Designing a minibinder against the FliG C-terminal domain

The target is a bacterial protein containing the C-terminal domain of FliG, a switch protein of the flagellar motor.

Target sequence: MANFNHQVPNKNLTGLEILANIMQHCTPQTNRNIMSGLQASMPDIVSKLRQKIITFEDLAYADSRGIQKLIKMVNMRDLAIAVVGCSEALVKNIAQNLSQNRMADFKSEITLVGQVSQNNVYEARDRIMSIVLELIESRDLFINRPGSD

Starting minibinder, 94 residues: SLFKKFLKKNSGKKAKKAKIFYDLLSKAEKNPKKEILELIKAVFSKVKSKKIKKALKELDNFTLEELQMLLIIYLVNGGDAEKAIEIFENLKKE

Predicted complex (target, then binder):
Amino acid sequence: MANFNHQVPNKNLTGLEILANIMQHCTPQTNRNIMSGLQASMPDIVSKLRQKIITFEDLAYADSRGIQKLIKMVNMRDLAIAVVGCSEALVKNIAQNLSQNRMADFKSEITLVGQVSQNNVYEARDRIMSIVLELIESRDLFINRPGSD
Amino acid sequence: SLFKKFLKKNSGKKAKKAKIFYDLLSKAEKNPKKEILELIKAVFSKVKSKKIKKALKELDNFTLEELQMLLIIYLVNGGDAEKAIEIFENLKKE
């Protein structure tokens, strides 16, 4: 079930597929600008794009070795800020891949992160996602979303 | 062409990304002019700027090449509509 959409030739792409591929090479800020712009006039396209692009919440479905590589490259304070408002599944996947010392640091930072702005959360997520996208490109991190093989 | 002019003035990661976007846009199964126009209108309409408001009025007269180039400039400059229009206009002058 790795590829349900066989209707488009490899060399020719639909507009949606082109936009999704473009967005995979854009910064998180650019992609937020695109999604925000499209939401008012083309909400169906936004919904379909969310299914095709990788976001911070998708780390809930990342492989353990990839998460471990990511954790070694990120600041624990940034990680604690970035997970504010995230699903329990995402936080669990991160926590399961932390050493006992790093877990204590992570929990300590989460306790201190009670009053962060949405902008602070976006900035932390942006820094982390830059690393995630590099790891995906180098095949050092893999994401396997439910219903997406 | 406008894309060749852009590549002459830009190098490094920006030029590399611009080539990727150019190549992706060339894979469209049909002429993407309408889709690119609607995308630019959608992302520019959220920006409250005299420069952008003026650009929006003229977009329907842009060629496919101009729309593709404006979109690429927007994408490689952080999704900043005002910056994209400014760079695009300077590119056309030359």

The starting site is mostly helical, with a greasy strip (target Ile22, Cys26, Ile34, Leu38) bordered by polar residues such as His25, Thr30 and Asn33. The binder meets it with helices 2, 3 and 5 and nearby loops. All structures and binding effects here come from computation, not measurement. Each round changes the best binder so far, called the reference.

1. With K46R+L75R, the modelled complex seems far more loosely bound. In the reference, the binder's loop residue Lys46 lies against target Gly37, and Leu75 in helix 5 against target Ile22 and Cys26. The variant has no reliable pose. Burying a charge at 75 is a plausible cause, though the changes are not separated.

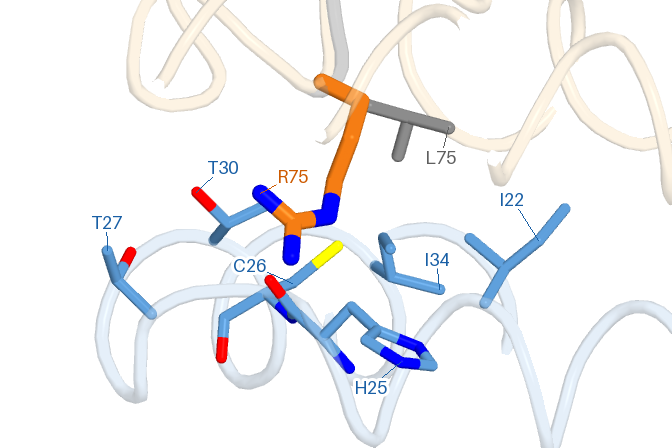
L75R laid onto the earlier pose near target Ile22, Cys26 and Thr30, with the old side chain gray, the new one orange and target residues blue. Only one of the repeated predictions is pictured each time, with dashes for its possible hydrogen bonds; only those that persist from model to model count as bonds in the text.

2. E29F in the binder: predicted to bind much more poorly than the reference. Glu29, in a loop, touches target Asn12, Leu13 and Thr14 and makes a backbone hydrogen bond with Leu13. Phe29 meets target Ile18 instead, and binder Lys27 also loses its hold on Leu13. Binder Leu39 gains target Leu19, but the new greasy contacts apparently cannot replace the backbone pairing.

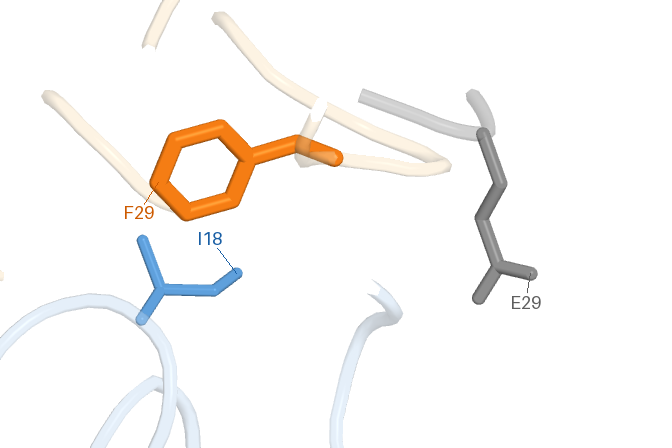
E29F beside target Ile18, with the old binder laid onto the new pose.

3. With L25R+K46H+Y74W+G79L introduced, predicted affinity falls sharply. Binder Leu25 had covered target Ile22, Lys46 had met Gly37, Tyr74 had grazed Asn33 and Ile34, and Gly79 had hydrogen-bonded through its backbone to Thr30 and Asn33. No dependable pose remains. Charge beside Ile22 or crowding at the glycine loop could each be responsible.

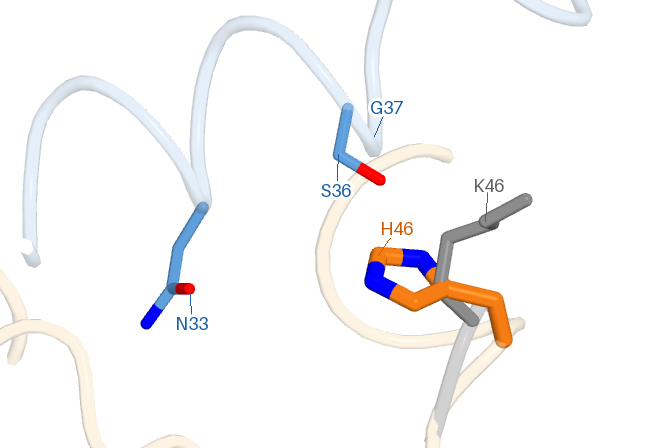
K46H laid onto the earlier pose near target Asn33, Ser36 and Gly37.

4. The L75Q variant is predicted to bind far less avidly than the reference, and cannot be placed with confidence. This isolates binder position 75. Glutamine is uncharged, so a long polar side chain seems enough to spoil the contact with target Ile22 and Cys26.

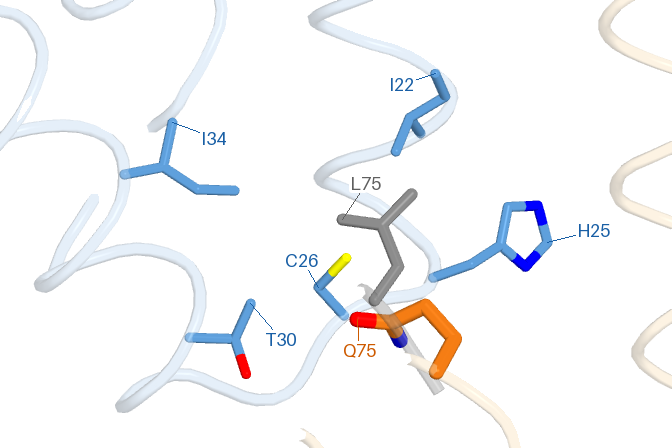
L75Q among target Ile22, His25, Cys26, Thr30 and Ile34.

5. With L24V, the modelled complex seems much more loosely bound. Leu24 in helix 2 rests against target Asn21 and Ile22. Valine keeps Asn21 and picks up Val8 and Ile18, but loses Ile22. Elsewhere, binder Glu38 gains target Met42, while Gly79 loses its bond to Asn33. Leucine's reach to Ile22 probably matters, and valine is also a poorer helix former.

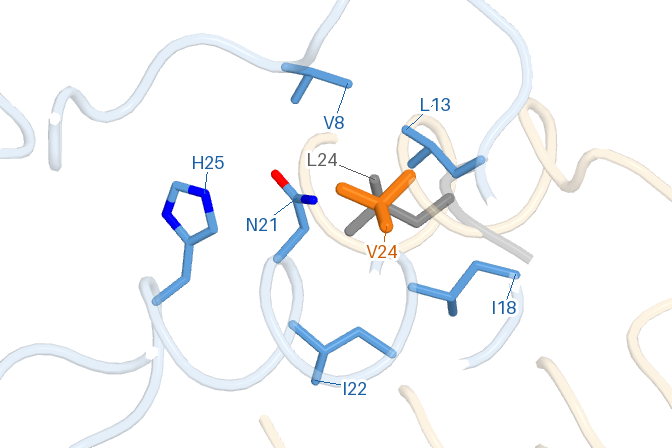
L24V with target Val8, Ile18, Asn21 and Ile22.

6. E29K+L39W in the binder: likely a better binder than the reference, by prediction. Lys29 keeps target Asn12 and the backbone bond to Leu13. In helix 3, Leu39 had touched target Leu38, whereas Trp39 spans Gly15, Leu19 and Met42, and binder Val43 now meets Leu38. The broad ring looks well suited to this nonpolar surface, although the changes share the credit. Both carry forward.

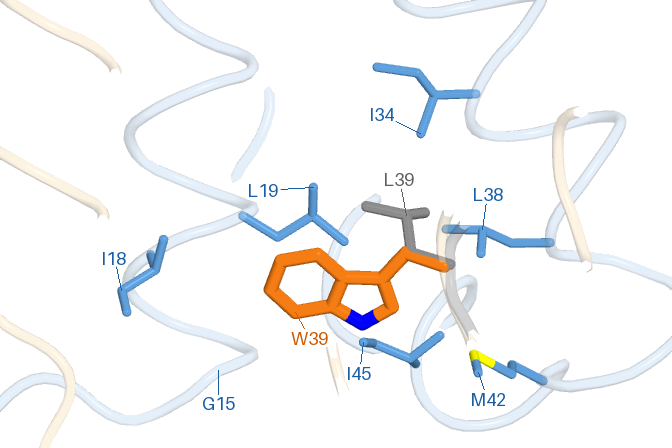
L39W with target Gly15, Leu19, Leu38 and Met42.

7. With E35T+Y74H introduced, computed affinity drops steeply and no trustworthy pose is found. Binder Glu35 had only brushed target Gly15, and Tyr74 had skimmed Thr30, Asn33 and Ile34. Such light contacts do not explain the result; an effect on the binder's own fold is possible.

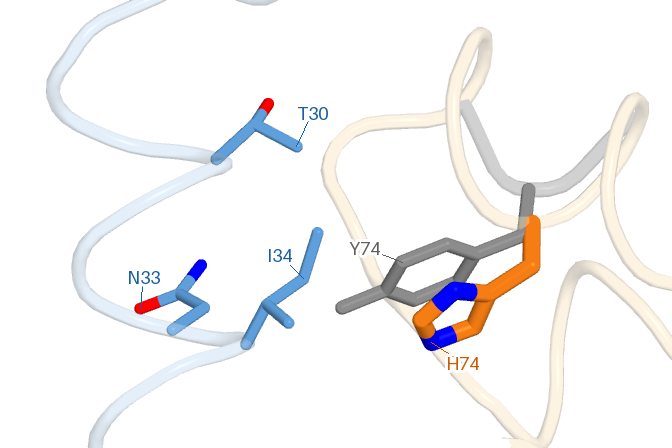
Y74H near target Thr30, Asn33 and Ile34.

8. The F21Y+L24Y+E35Q+W39Y variant is expected to bind much less avidly than the reference. Binder Tyr21 keeps phenylalanine's contacts with target Ile22 and Cys26 but drops His25. Tyr24 still meets Asn21 and Ile22, and Gln35 remains marginal at Gly15. Tyr39 keeps Leu19 and Met42 but loses Gly15, and binder Gly79 loses its bond to Thr30. Extra bulk at 24 or a smaller ring at 39 may be the trouble.

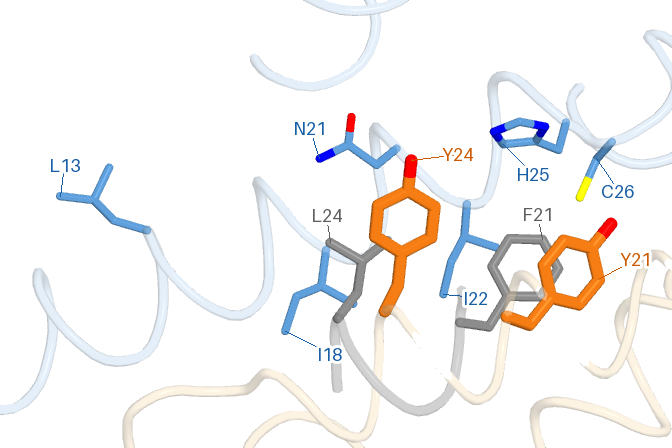
L24Y and F21Y with target Asn21, Ile22, His25 and Cys26.

9. With F21L+E38W, the predicted complex seems far looser, with no settled pose. Binder Phe21 had covered target Ile22, His25 and Cys26, and Glu38 had lain against Met42. Losing the flat ring at 21 could hurt, as could forcing a large one in at 38.

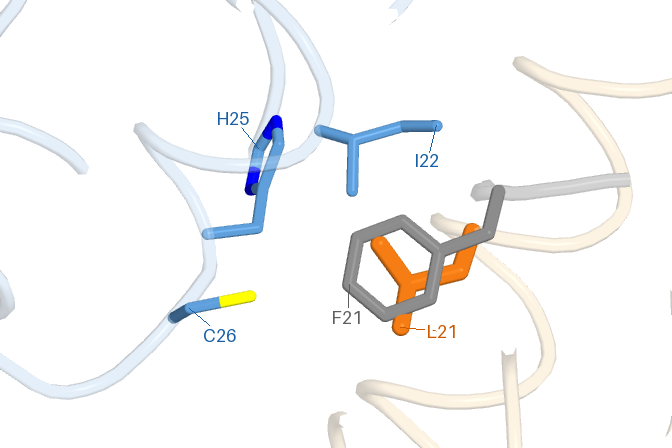
F21L beside target Ile22, His25 and Cys26.

10. W39I in the binder: predicted to be a much poorer binder than the reference. Isoleucine retains target Leu19 but gives up Gly15 and Met42. This single change suggests that being hydrophobic is not enough here, and that tryptophan's breadth counts.

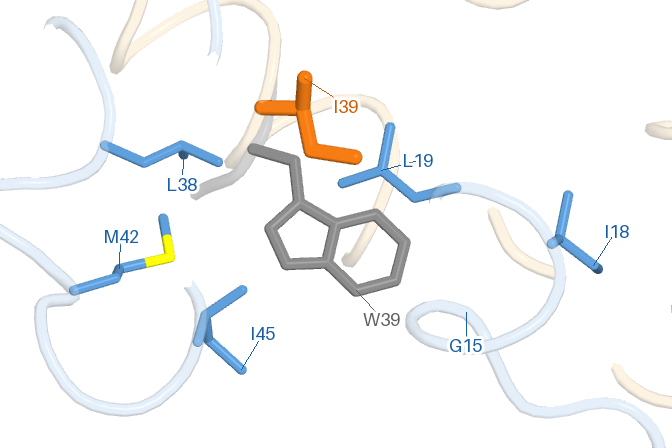
W39I with target Gly15, Leu19 and Met42.

11. With L75T introduced, predicted affinity holds about steady. Thr75 keeps target Ile22 and Cys26, while binder Trp39 gains target Leu38, and Val43 and Tyr74 settle against Ile34. Unlike glutamine or arginine, threonine is compact and offers a methyl group, which may explain the tolerance. The reference keeps Leu75.

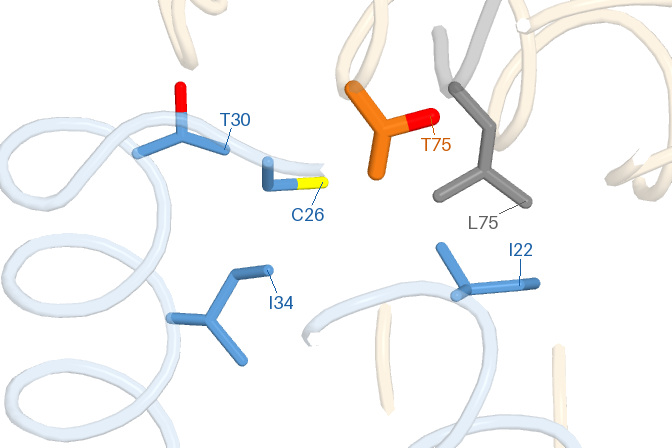
L75T with target Ile22, Cys26, Thr30 and Ile34.

12. The F21T+E38T variant is predicted to bind less avidly than the reference. Binder Thr38 still touches target Met42, but Thr21 holds only Ile22, giving up His25 and Cys26, and Gly79 loses its bond to Thr30. The missing ring is the likelier cause, though it is not isolated.

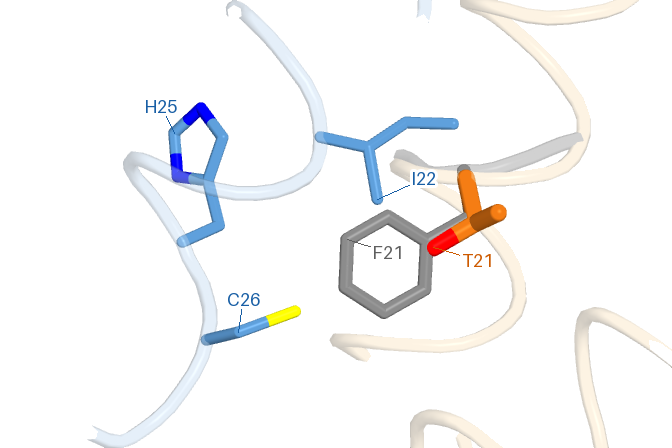
F21T beside target Ile22, His25 and Cys26.

13. With K13F, the modelled complex seems more tightly bound. Lys13 in helix 2 has no lasting target contact, but Phe13 lies against target Glu123 and Asp126, extending the site to a distant part of the sequence. Binder Lys17 also gains a salt bridge to Asp126, plus packing and a hydrogen bond with His25. The ring plausibly rests on the acids' carbon atoms while Lys17 answers the charge. This becomes the reference.

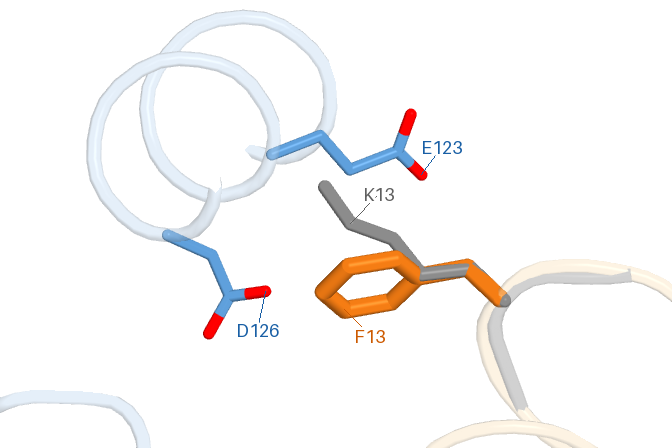
K13F with target Glu123 and Asp126, the old binder laid onto the new pose.

14. F21Y+K46P in the binder: predicted to be on par with the reference. Tyr21 retains target Ile22, His25 and Cys26 and adds a hydrogen bond to the His25 backbone. Pro46 only grazes Gly37, where lysine had met Ser36 and Gly37. Binder Lys17 loses a bond to His25, and Val43 loses Leu38. Gains and losses may cancel, and neither change is kept.

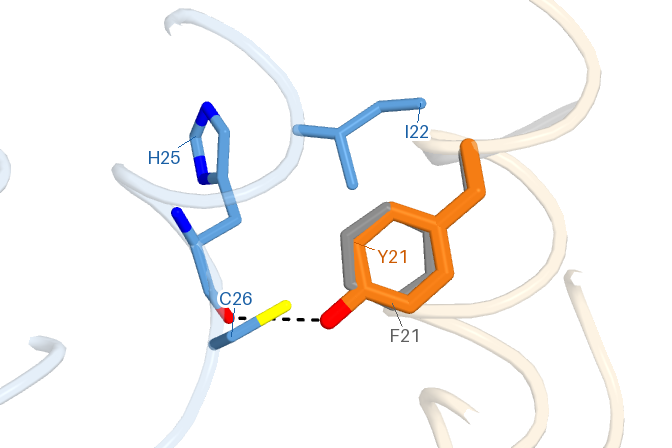
F21Y with target Ile22, His25 and Cys26.

15. With K27Q+K46P introduced, computed affinity is essentially unchanged. Binder Gln27 preserves lysine's contacts with target Asn10 and Leu13 and its backbone bonds to Asn12 and Leu13, and adds Pro9. Pro46 again hardly reaches Gly37, and Val43 again loses Leu38. Neither lysine's charge seems essential. The reference stands.

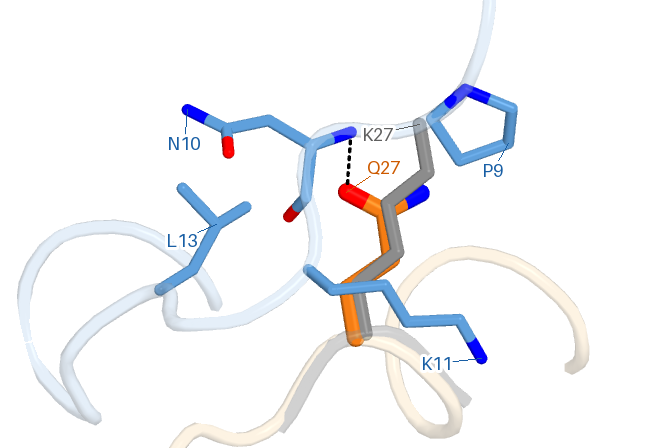
K27Q with target Pro9, Asn10, Lys11 and Leu13.

16. The F21Y+A28I+E35Q+A42V variant is predicted to bind more avidly than the reference. Binder Tyr21 again adds its bond to the target's His25 backbone. Ile28 sits firmly against Ile18, which alanine only brushed, and Val42 adds Gly37 to alanine's Leu38 contact. Gln35 loses its faint touch on Gly15. Binder Lys16 gains a salt bridge to Asp126 and Gly78 a backbone bond to Asn33, while Lys17 loses a bond to His25 and Lys27 loses Asn10 and its Leu13 backbone bond. Fuller packing at 28 and 42 is a reasonable explanation, but neither is tested alone. All four changes are kept.

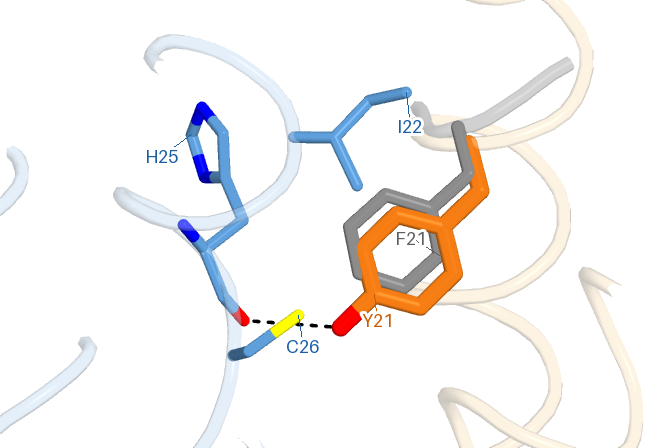
F21Y next to target Ile22, His25 and Cys26.

The best design overall is K13F+F21Y+A28I+E29K+E35Q+L39W+A42V. It is predicted to bind far better than the start, with a confidently modelled interface.

Final sequence: SLFKKFLKKNSGFKAKKAKIYYDLLSKIKKNPKKQILEWIKVVFSKVKSKKIKKALKELDNFTLEELQMLLIIYLVNGGDAEKAIEIFENLKKE

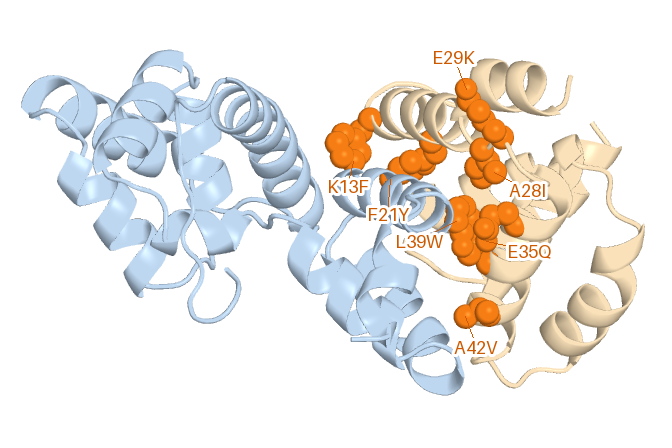
The whole final complex, target pale blue and binder pale orange, with side chains that differ from the start as orange spheres.

The predictions favor a nonpolar cover over target Ile22 and Cys26: an aromatic ring at binder position 21, leucines at 24 and 25, and leucine or threonine at 75. They favor tryptophan at 39 against target Leu19 and valine at 43 against Ile34, and more tentatively isoleucine at 28 and valine at 42. At the edges, they favor binder Phe13 beside target Glu123 and Asp126, lysines at 16 and 17 pairing with Asp126, and the glycine loop at 78 and 79 bonding to Thr30 and Asn33.

The clearest things to avoid, in these models, are a long polar side chain at binder position 75, valine at 24, isoleucine at 39 and phenylalanine at 29. Removing the ring at 21 or replacing Tyr74 also looks risky, though those changes appear only in combination.